# Side-chain swaps in a minibinder against mycothiol acetyltransferase

The target was the N-acetyltransferase domain of mycothiol acetyltransferase from Geodermatophilus obscurus.

Target sequence: VQVRTFRSGTDEQAWLRTNARAFASHPEQGSWTAEDLRLREAEPWFDPAGFFLAWDGDRLLGSHWTKVHPPGDEGPEAVGEVYVLGIDPDAQGLGLGRALTDVGLAHLRRLGLRQVLLYVEEDNTAAVTLYERSGFTRHAVDVSWRRAR

Starting binder sequence: QFEPNVKIKFVPWGPYDESEDFVEIYATPDFVRVSQTLHNPKALEALEKALAGFPEEEREEILRKQREIVERVAKRR

Backbone model:
């Protein structure tokens, strides 16, 4: 398994396939289209140096996409984020989730960021378990209430 | 009837100050978002004030469920 960073113009389809497979039970993340990805690639914060891909030959096994919020967005200082972390179901149980988490956090640490955040839906039991086992602690909750129709 | 979506904020390491309490509320007639630290004794009071324009039944429901959600998330280890 080799880890390298994302290459615009090259890696989009492999990432979209892996994202759809990794988040098959979470359609808000798993149903991203090529247009959704293209729009994010065009954002000022997009930086492929913080977008890690784990490969076995030509097969993408998982990814960790980090994001850096500039000063002002999440407080007075820049803040890092675990933006999207996804592992192909066929690559589960190999420790790849922790390895990719560590790679992305190391990148954010090298940038000198004092804060890193991560939001996980409460019902994403696998992700909650991964992050608790990786040493993350629960700090806050973000609850959105929408009128039912 | 309001339907909640709950996200847990995790922090991986310091020097992030985990003891600093906050609550941030955005409320419109059809949408309410509450972002708060788990051990914030002033958060429900702030939410009650933010919901003052809501019908009493809706306000009471949101406040009760918010308390239950925070307690549930805070007790998981």
């Amino acid at each position: 398994v080799q880890v390298r960073t994302f290459r615009s113009g090259t890696d989009e389809q492999a990432w979209l396939r892996t994202n759809a497979r990794a988040f098959a039970s979470h359609p808000e993340q798993g149903s991203w289209t090529a247009e959704d990805l293209r729009l994010r690639e065009a954002e000022p914060w997009f930086d492929p140096a913080g977008f890690f891909l784990a490969w076995d030959g030509d097969r993408l096994l998982g990814s960790h996409w980090t994001k850096v919020h500039p000063p002002g967005d999440e407080g007075p200082e820049a803040v890092g984020e675990v933006y999207v972390l996804g592992i192909d179901p066929d690559a589960q149980g190999l420790g790849l989730g922790r390895a990719l988490t560590d790679v992305g956090l190391a990148h954010l640490r090298r940038l000198g960021l004092r804060q890193v955040l991560l939001y996980v839906e409460e019902d994403n039991t696998a992700a909650v378990t991964l992050y608790e086992r990786s040493g993350f602690t629960r700090h806050a909750v973000d609850v959105s209430w929408r009128r039912a129709r | 009837q309001f339907e909640p979506n709950v996200k847990i904020k995790f922090v991986p390491w310091g020097p992030y100050d985990e003891s600093e309490d906050f609550v941030e509320i955005y409320a419109t007639p059809d949408f309410v978002r509450v972002s708060q630290t788990l051990h914030n004794p002033k958060a429900l009071e702030a939410l009650e004030k933010a919901l003052a324009g809501f019908p009493e039944e809706e306000r009471e429901e949101i406040l009760r469920k918010q308390r239950e959600i925070v307690e549930r998330v805070a007790k998981r280890r």

All structures and changes in binding were predicted by computer, and none was measured experimentally.

## K9R + Q36M + R76L

In the starting binder, strand residue K9 lay against target L117, Y119, H139 and A140. Binder Q36 paired its backbone with target V141, and loop residue R76 sat near the like charge of target R138. Predicted binding was essentially unchanged, so the start remained the running best. R9 kept most contacts, M36 kept the backbone bond, and L76 left the interface. Removing the charge conflict brought no evident gain in this combination.

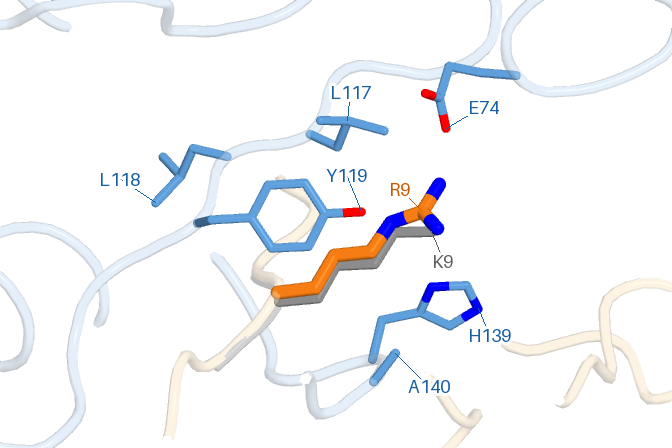
K9R among target L117, Y119, H139 and A140, with the old side chain gray, the new one orange and target residues blue. Only one of the repeated predictions is pictured each time, with dashes for its possible hydrogen bonds; the text goes by what most predictions agree on, which may be fewer bonds.

## F2I + S35I + K65Q

Binder F2, in the first strand, covered target W145, R146 and R147, while S35 grazed target D142 and helical K65 leaned on target W145. The swaps left predicted binding about the same. I2 retained only target W145, but Q65 hydrogen-bonded to that residue and I35 met target D142, possibly compensating.

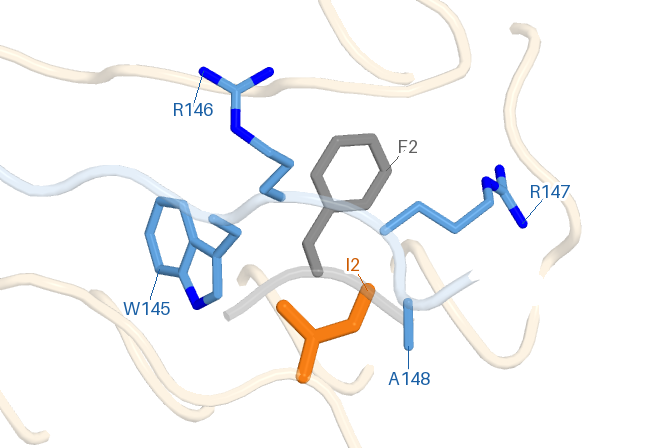
F2I beside target W145, R146 and R147.

## K7R + F10Y + F31L

On the binder's strands, K7 touched target Y119 and E121, F10 sat among target L118, V120, V128, E132 and F136, and F31 contacted target S144 and R146. This mutant was predicted to bind much as the start did. R7 formed a salt bridge with target D142, and Y10 hydrogen-bonded to target E132. Binder R33 lost its own bridge to D142, however, and both replaced rings gave up a contact, so the effects may have cancelled.

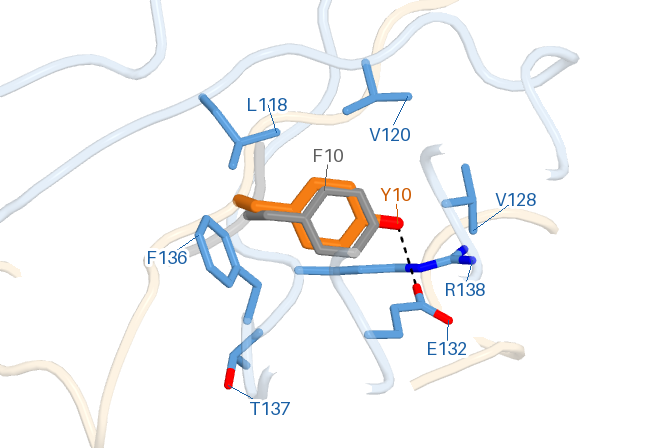
F10Y among target L118, V120, V128, E132 and F136.

## D30E + I69M + V70S

Binder loop residue D30 formed a salt bridge with target R147. In the second helix, I69 rested on target V143 and W145, and V70 skimmed target V141. Predicted binding was reduced. E30 kept the charge but lost the bridge, M69 exchanged target W145 for V141, and S70 made no stable contact. Either the lost bridge or the altered helix packing could have been responsible.

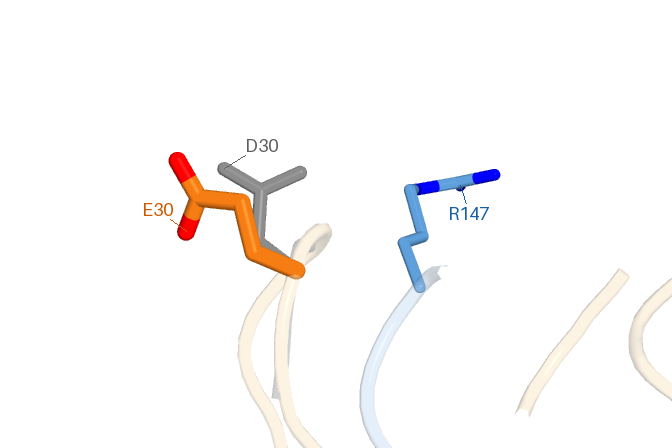
D30E near target R147, with the old binder overlaid on the new pose.

## I8A + F22Y + I62P

The binder's I8 side chain met target E122 and R138, F22 touched target A140, and helical I62 lay against target W145. These swaps were predicted to impair binding severely. A8 kept only its backbone bond to target V120, Y22 made marginal contact, and P62 still touched target W145. Lost packing and proline's tendency to disrupt helices were both plausible causes.

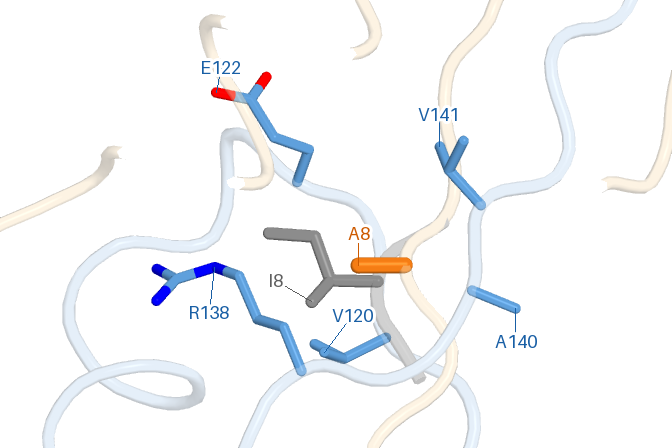
I8A beside target V120, E122 and R138.

## D17A + V34Y + R72N

Binder loop residue D17 had no stable partner, V34 in the third strand paired with the backbone of target V143, and helical R72 formed a salt bridge with target E122. The mutant showed reduced predicted binding. Y34 added contacts with target V143 and W145, but binder Q66 lost V143 and N72 formed no bridge. Crowding by the ring or the missing charge pair may have contributed.

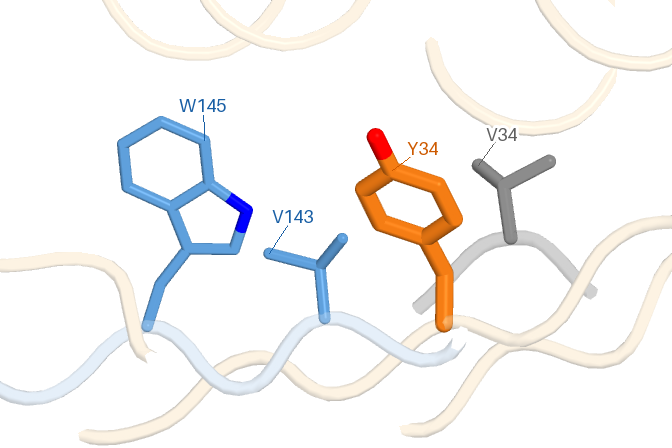
V34Y next to target V143 and W145.

## V11Y + P12A + W13L

Where the binder's first strand ran into a loop, V11 touched target H139, P12 met target L105, V116 and F136, and W13 lay on target R109 and V116. Predicted binding was greatly improved, and this mutant became the running best.

Y11 spread across target Q115, L117 and H139. A12 gained a backbone hydrogen bond with target V116, and L13 fitted against target L105, L108, R109 and V116. Binder K9 also gained a salt bridge with target E74. Unlike proline, alanine has a backbone NH, which probably helped extend the strand pairing, although no swap was tested alone.

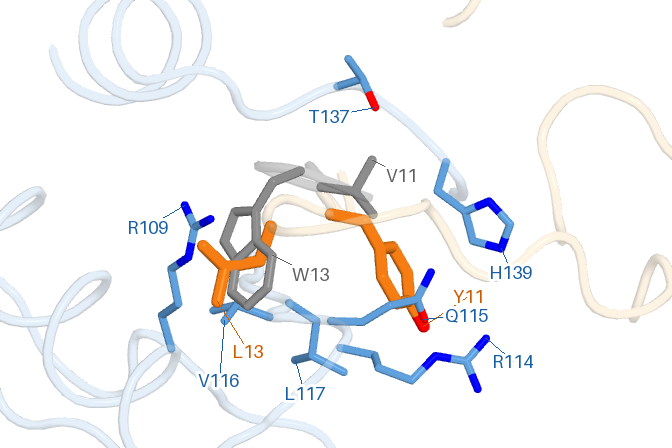
W13L and V11Y with target R109, Q115, V116, L117 and H139.

## F2W + F10M

In the new running best, F2 covered target W145 through R147, and F10 occupied the largely nonpolar site around target L118, V120 and F136. The pair was predicted to improve binding and was carried forward. W2 kept the same partners, while M10 additionally reached target Y131. Flexible methionine may have fitted this site better, or the larger ring at position 2 may have buried more surface.

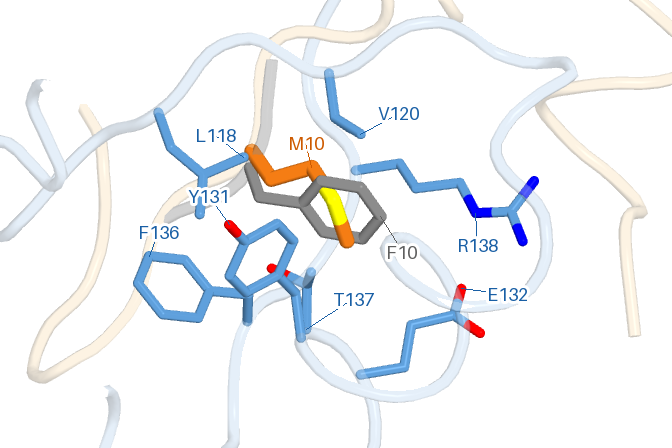
F10M among target L118, V120, Y131 and F136.

## K9I + D30Y + V34M

Binder K9 and D30 formed salt bridges with target E74 and R147, respectively, and V34 paired with target V143. There was no appreciable change in predicted binding. Both bridges disappeared, but I9 added contacts with target V141 and D142, Y30 lay along target R147, and M34 kept the backbone bond. Packing apparently could stand in for these charge pairs.

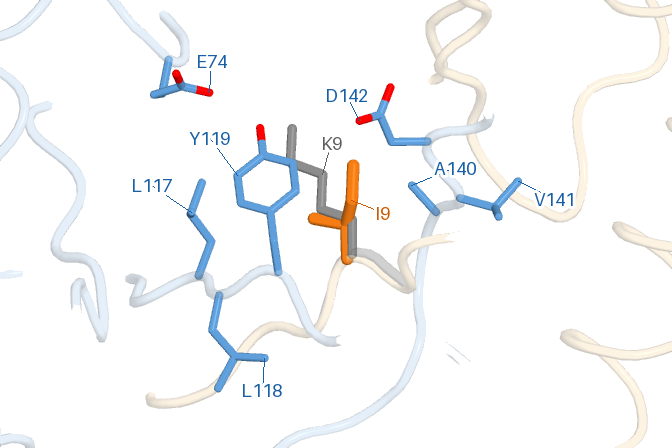
K9I with target E74, Y119, V141 and D142.

## Y11S + V32Y

The binder's Y11 ring spanned target Q115, L117 and H139, and V32 in the third strand rested on target W145. Together the swaps were predicted to impair binding. S11 hydrogen-bonded to target H139 but lost the ring's packing, whereas Y32 kept valine's contacts. This suggested that position 11 benefited from a broad side chain, though a cost from Y32 could not be excluded.

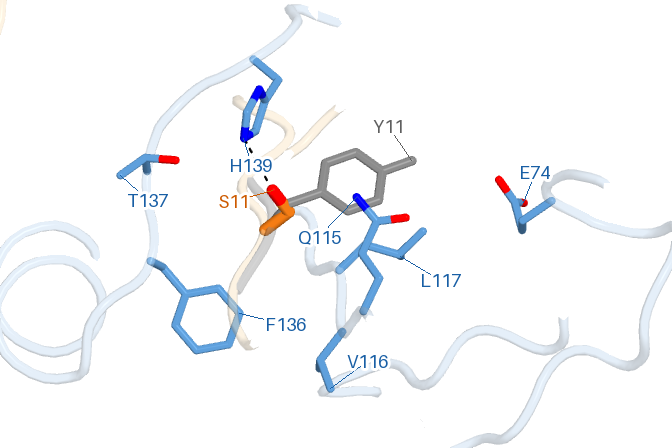
Y11S beside target Q115, L117 and H139.

## E3V + R76D

Near the binder's two ends, E3 paired with target R146 and touched A148, and R76 lay beside target R138. Predicted binding was effectively unchanged. V3 preserved the contacts, suggesting that they did not need glutamate's charge. D76 found no lasting partner, despite carrying the charge opposite to target R138.

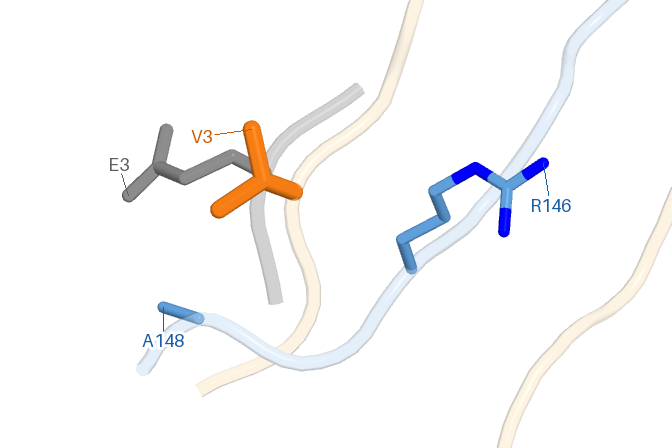
E3V next to target R146 and A148.

## L13R + Y16V + F31L

Binder L13 contacted target R109 and V116, its loop neighbor Y16 touched target H139, and F31 met target S144 and R146. The mutant roughly matched the running best in predicted binding. R13 lost the packing and sat near positively charged target R109, V16 only brushed the surface, and L31 kept just target R146. The contacts did not explain this tolerance.

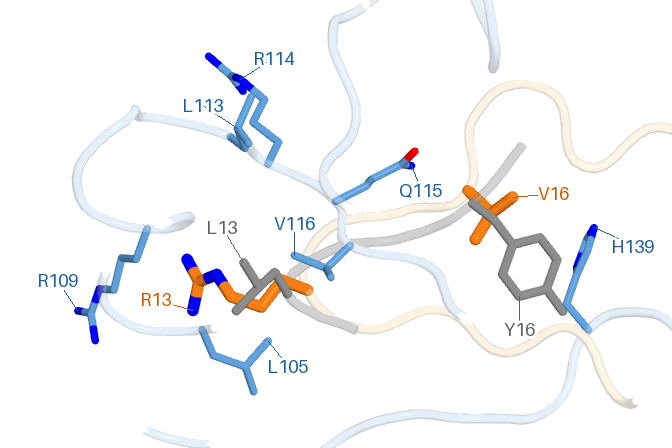
L13R and Y16V with target R109, Q115, V116 and H139.

## L13K + V32Y + V34Y

These swaps replaced binder L13, which lay on target R109 and V116, and the valines paired with target W145 and V143. Predicted binding was reduced. Both tyrosines kept their backbone bonds, but K13 made little contact and binder G14 lost its bond to target R114. Loosening of this loop may have mattered, although arginine had been tolerated at position 13. Each tyrosine had also appeared in another mutant with reduced predicted binding, making both suspect.

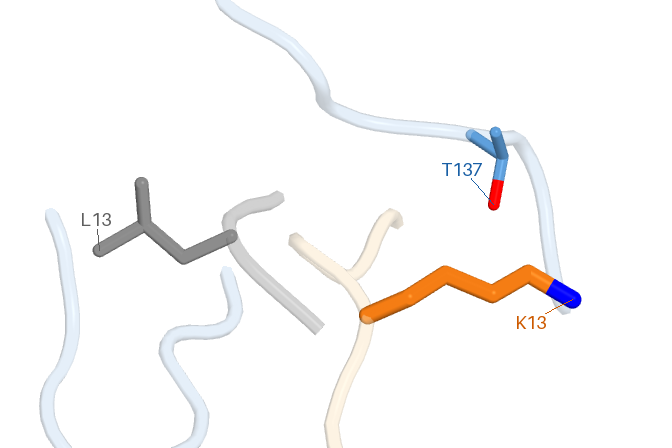
L13K and target T137, with the old binder superposed on the new pose.

## P15A + Y16P + R76G

The backbone of binder P15 hydrogen-bonded to target Q115, Y16 touched target H139, and R76 adjoined target R138. This combination was predicted to improve binding and became the running best. A15 and P16 kept the loop's contacts, and G76 scarcely reached target R138. Moving the proline may have favored the bound loop shape. Charge relief alone seemed an unlikely cause, since the mutants containing R76L and R76D had shown no gain.

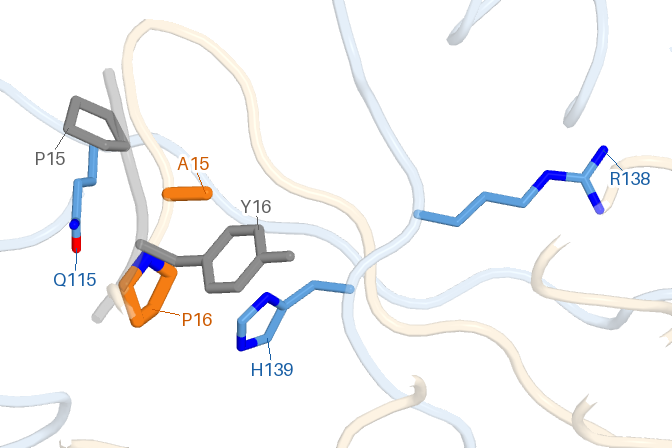
Y16P and P15A with target Q115, R138 and H139.

## N5K + K65R + G76K

Binder N5 paired with the backbone of target S144, K65 leaned on target W145, and G76 grazed target R138. The added positive charge left predicted binding about unchanged. K5 and R65 preserved the old contacts, and K76 lay against target R138, again suggesting that charge mattered little there.

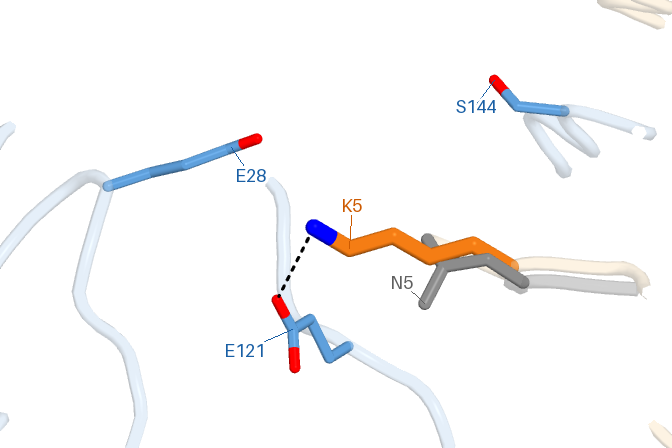
N5K near target E28, E121 and S144.

## L13F + R77I

Binder L13 rested on target R109 and V116, while terminal R77 just reached target E122. The swaps were predicted neither to improve nor to impair binding. F13 added contacts with target R114 and Q115 and a backbone bond with V116, and I77 had no stable partner. Binder A15 lost its bond to target Q115, perhaps offsetting the gains.

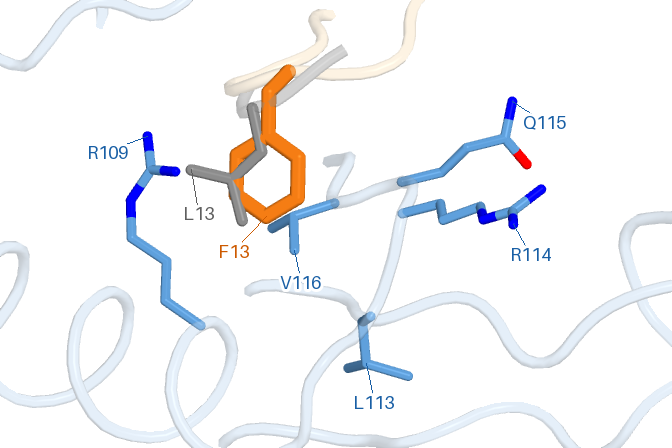
L13F among target R109, R114, Q115 and V116.

## N5L + R33M + L38I

Binder N5 paired with target S144, R33 touched target D142, and loop residue L38 lay along target R138 through V141. Predicted binding stayed about the same. L5 and I38 reproduced the old contacts, and M33 shifted to target S144. The backbone bonds survived, which probably accounted for the tolerance.

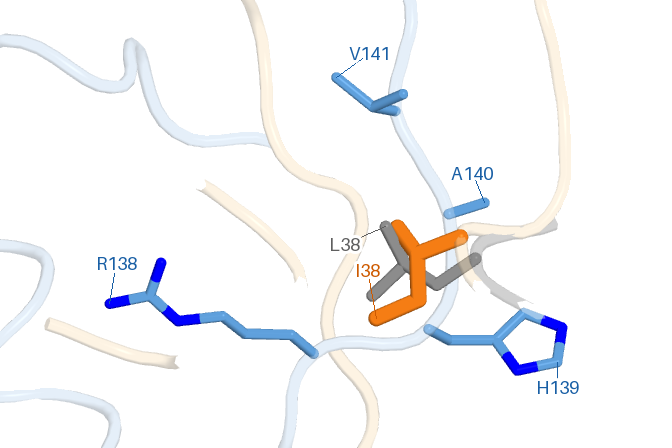
L38I beside target R138, H139, A140 and V141.

## The final design and the target's preferences

The best design carried F2W + F10M + V11Y + P12A + W13L + P15A + Y16P + R76G. Its predicted binding was greatly improved over the start, and its interface was modelled with confidence.

Final binder sequence: QWEPNVKIKMYALGAPDESEDFVEIYATPDFVRVSQTLHNPKALEALEKALAGFPEEEREEILRKQREIVERVAKGR

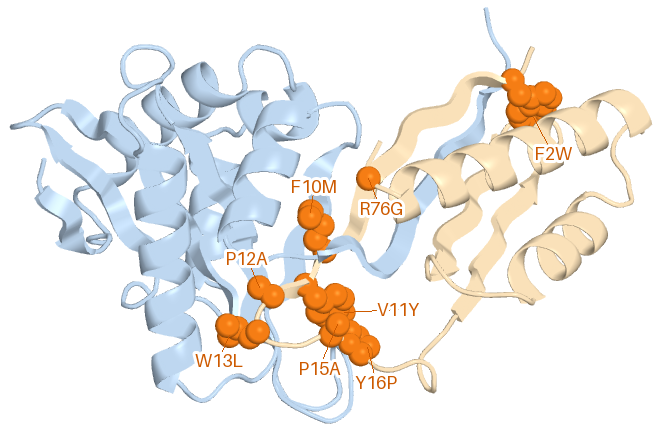
The whole final complex, with the target pale blue, the binder pale orange and side chains that differ from the start as orange spheres.

The predictions favored a binder whose first and third strands paired with the target's backbone along V116–E122 and T137–R147. Among binder side chains, they favored tryptophan at 2 over target W145–R147, methionine at 10 in the site reaching target Y131, and tyrosine at 11 across target Q115, L117 and H139. Alanine at 12 allowed further backbone pairing, followed by leucine at 13 and a loop with proline at 16. All of these preferences came from combined swaps.

Binder I8 and L38 and the helix face against target V143 and W145 supplied further packing, whereas positions 3, 5, 9 and 76 accepted quite different side chains. The predictions disfavored combinations that shrank binder residue 8 or 11, put proline in the second helix, placed tyrosine at 32 or 34, or altered the helix contacts at I69 and R72.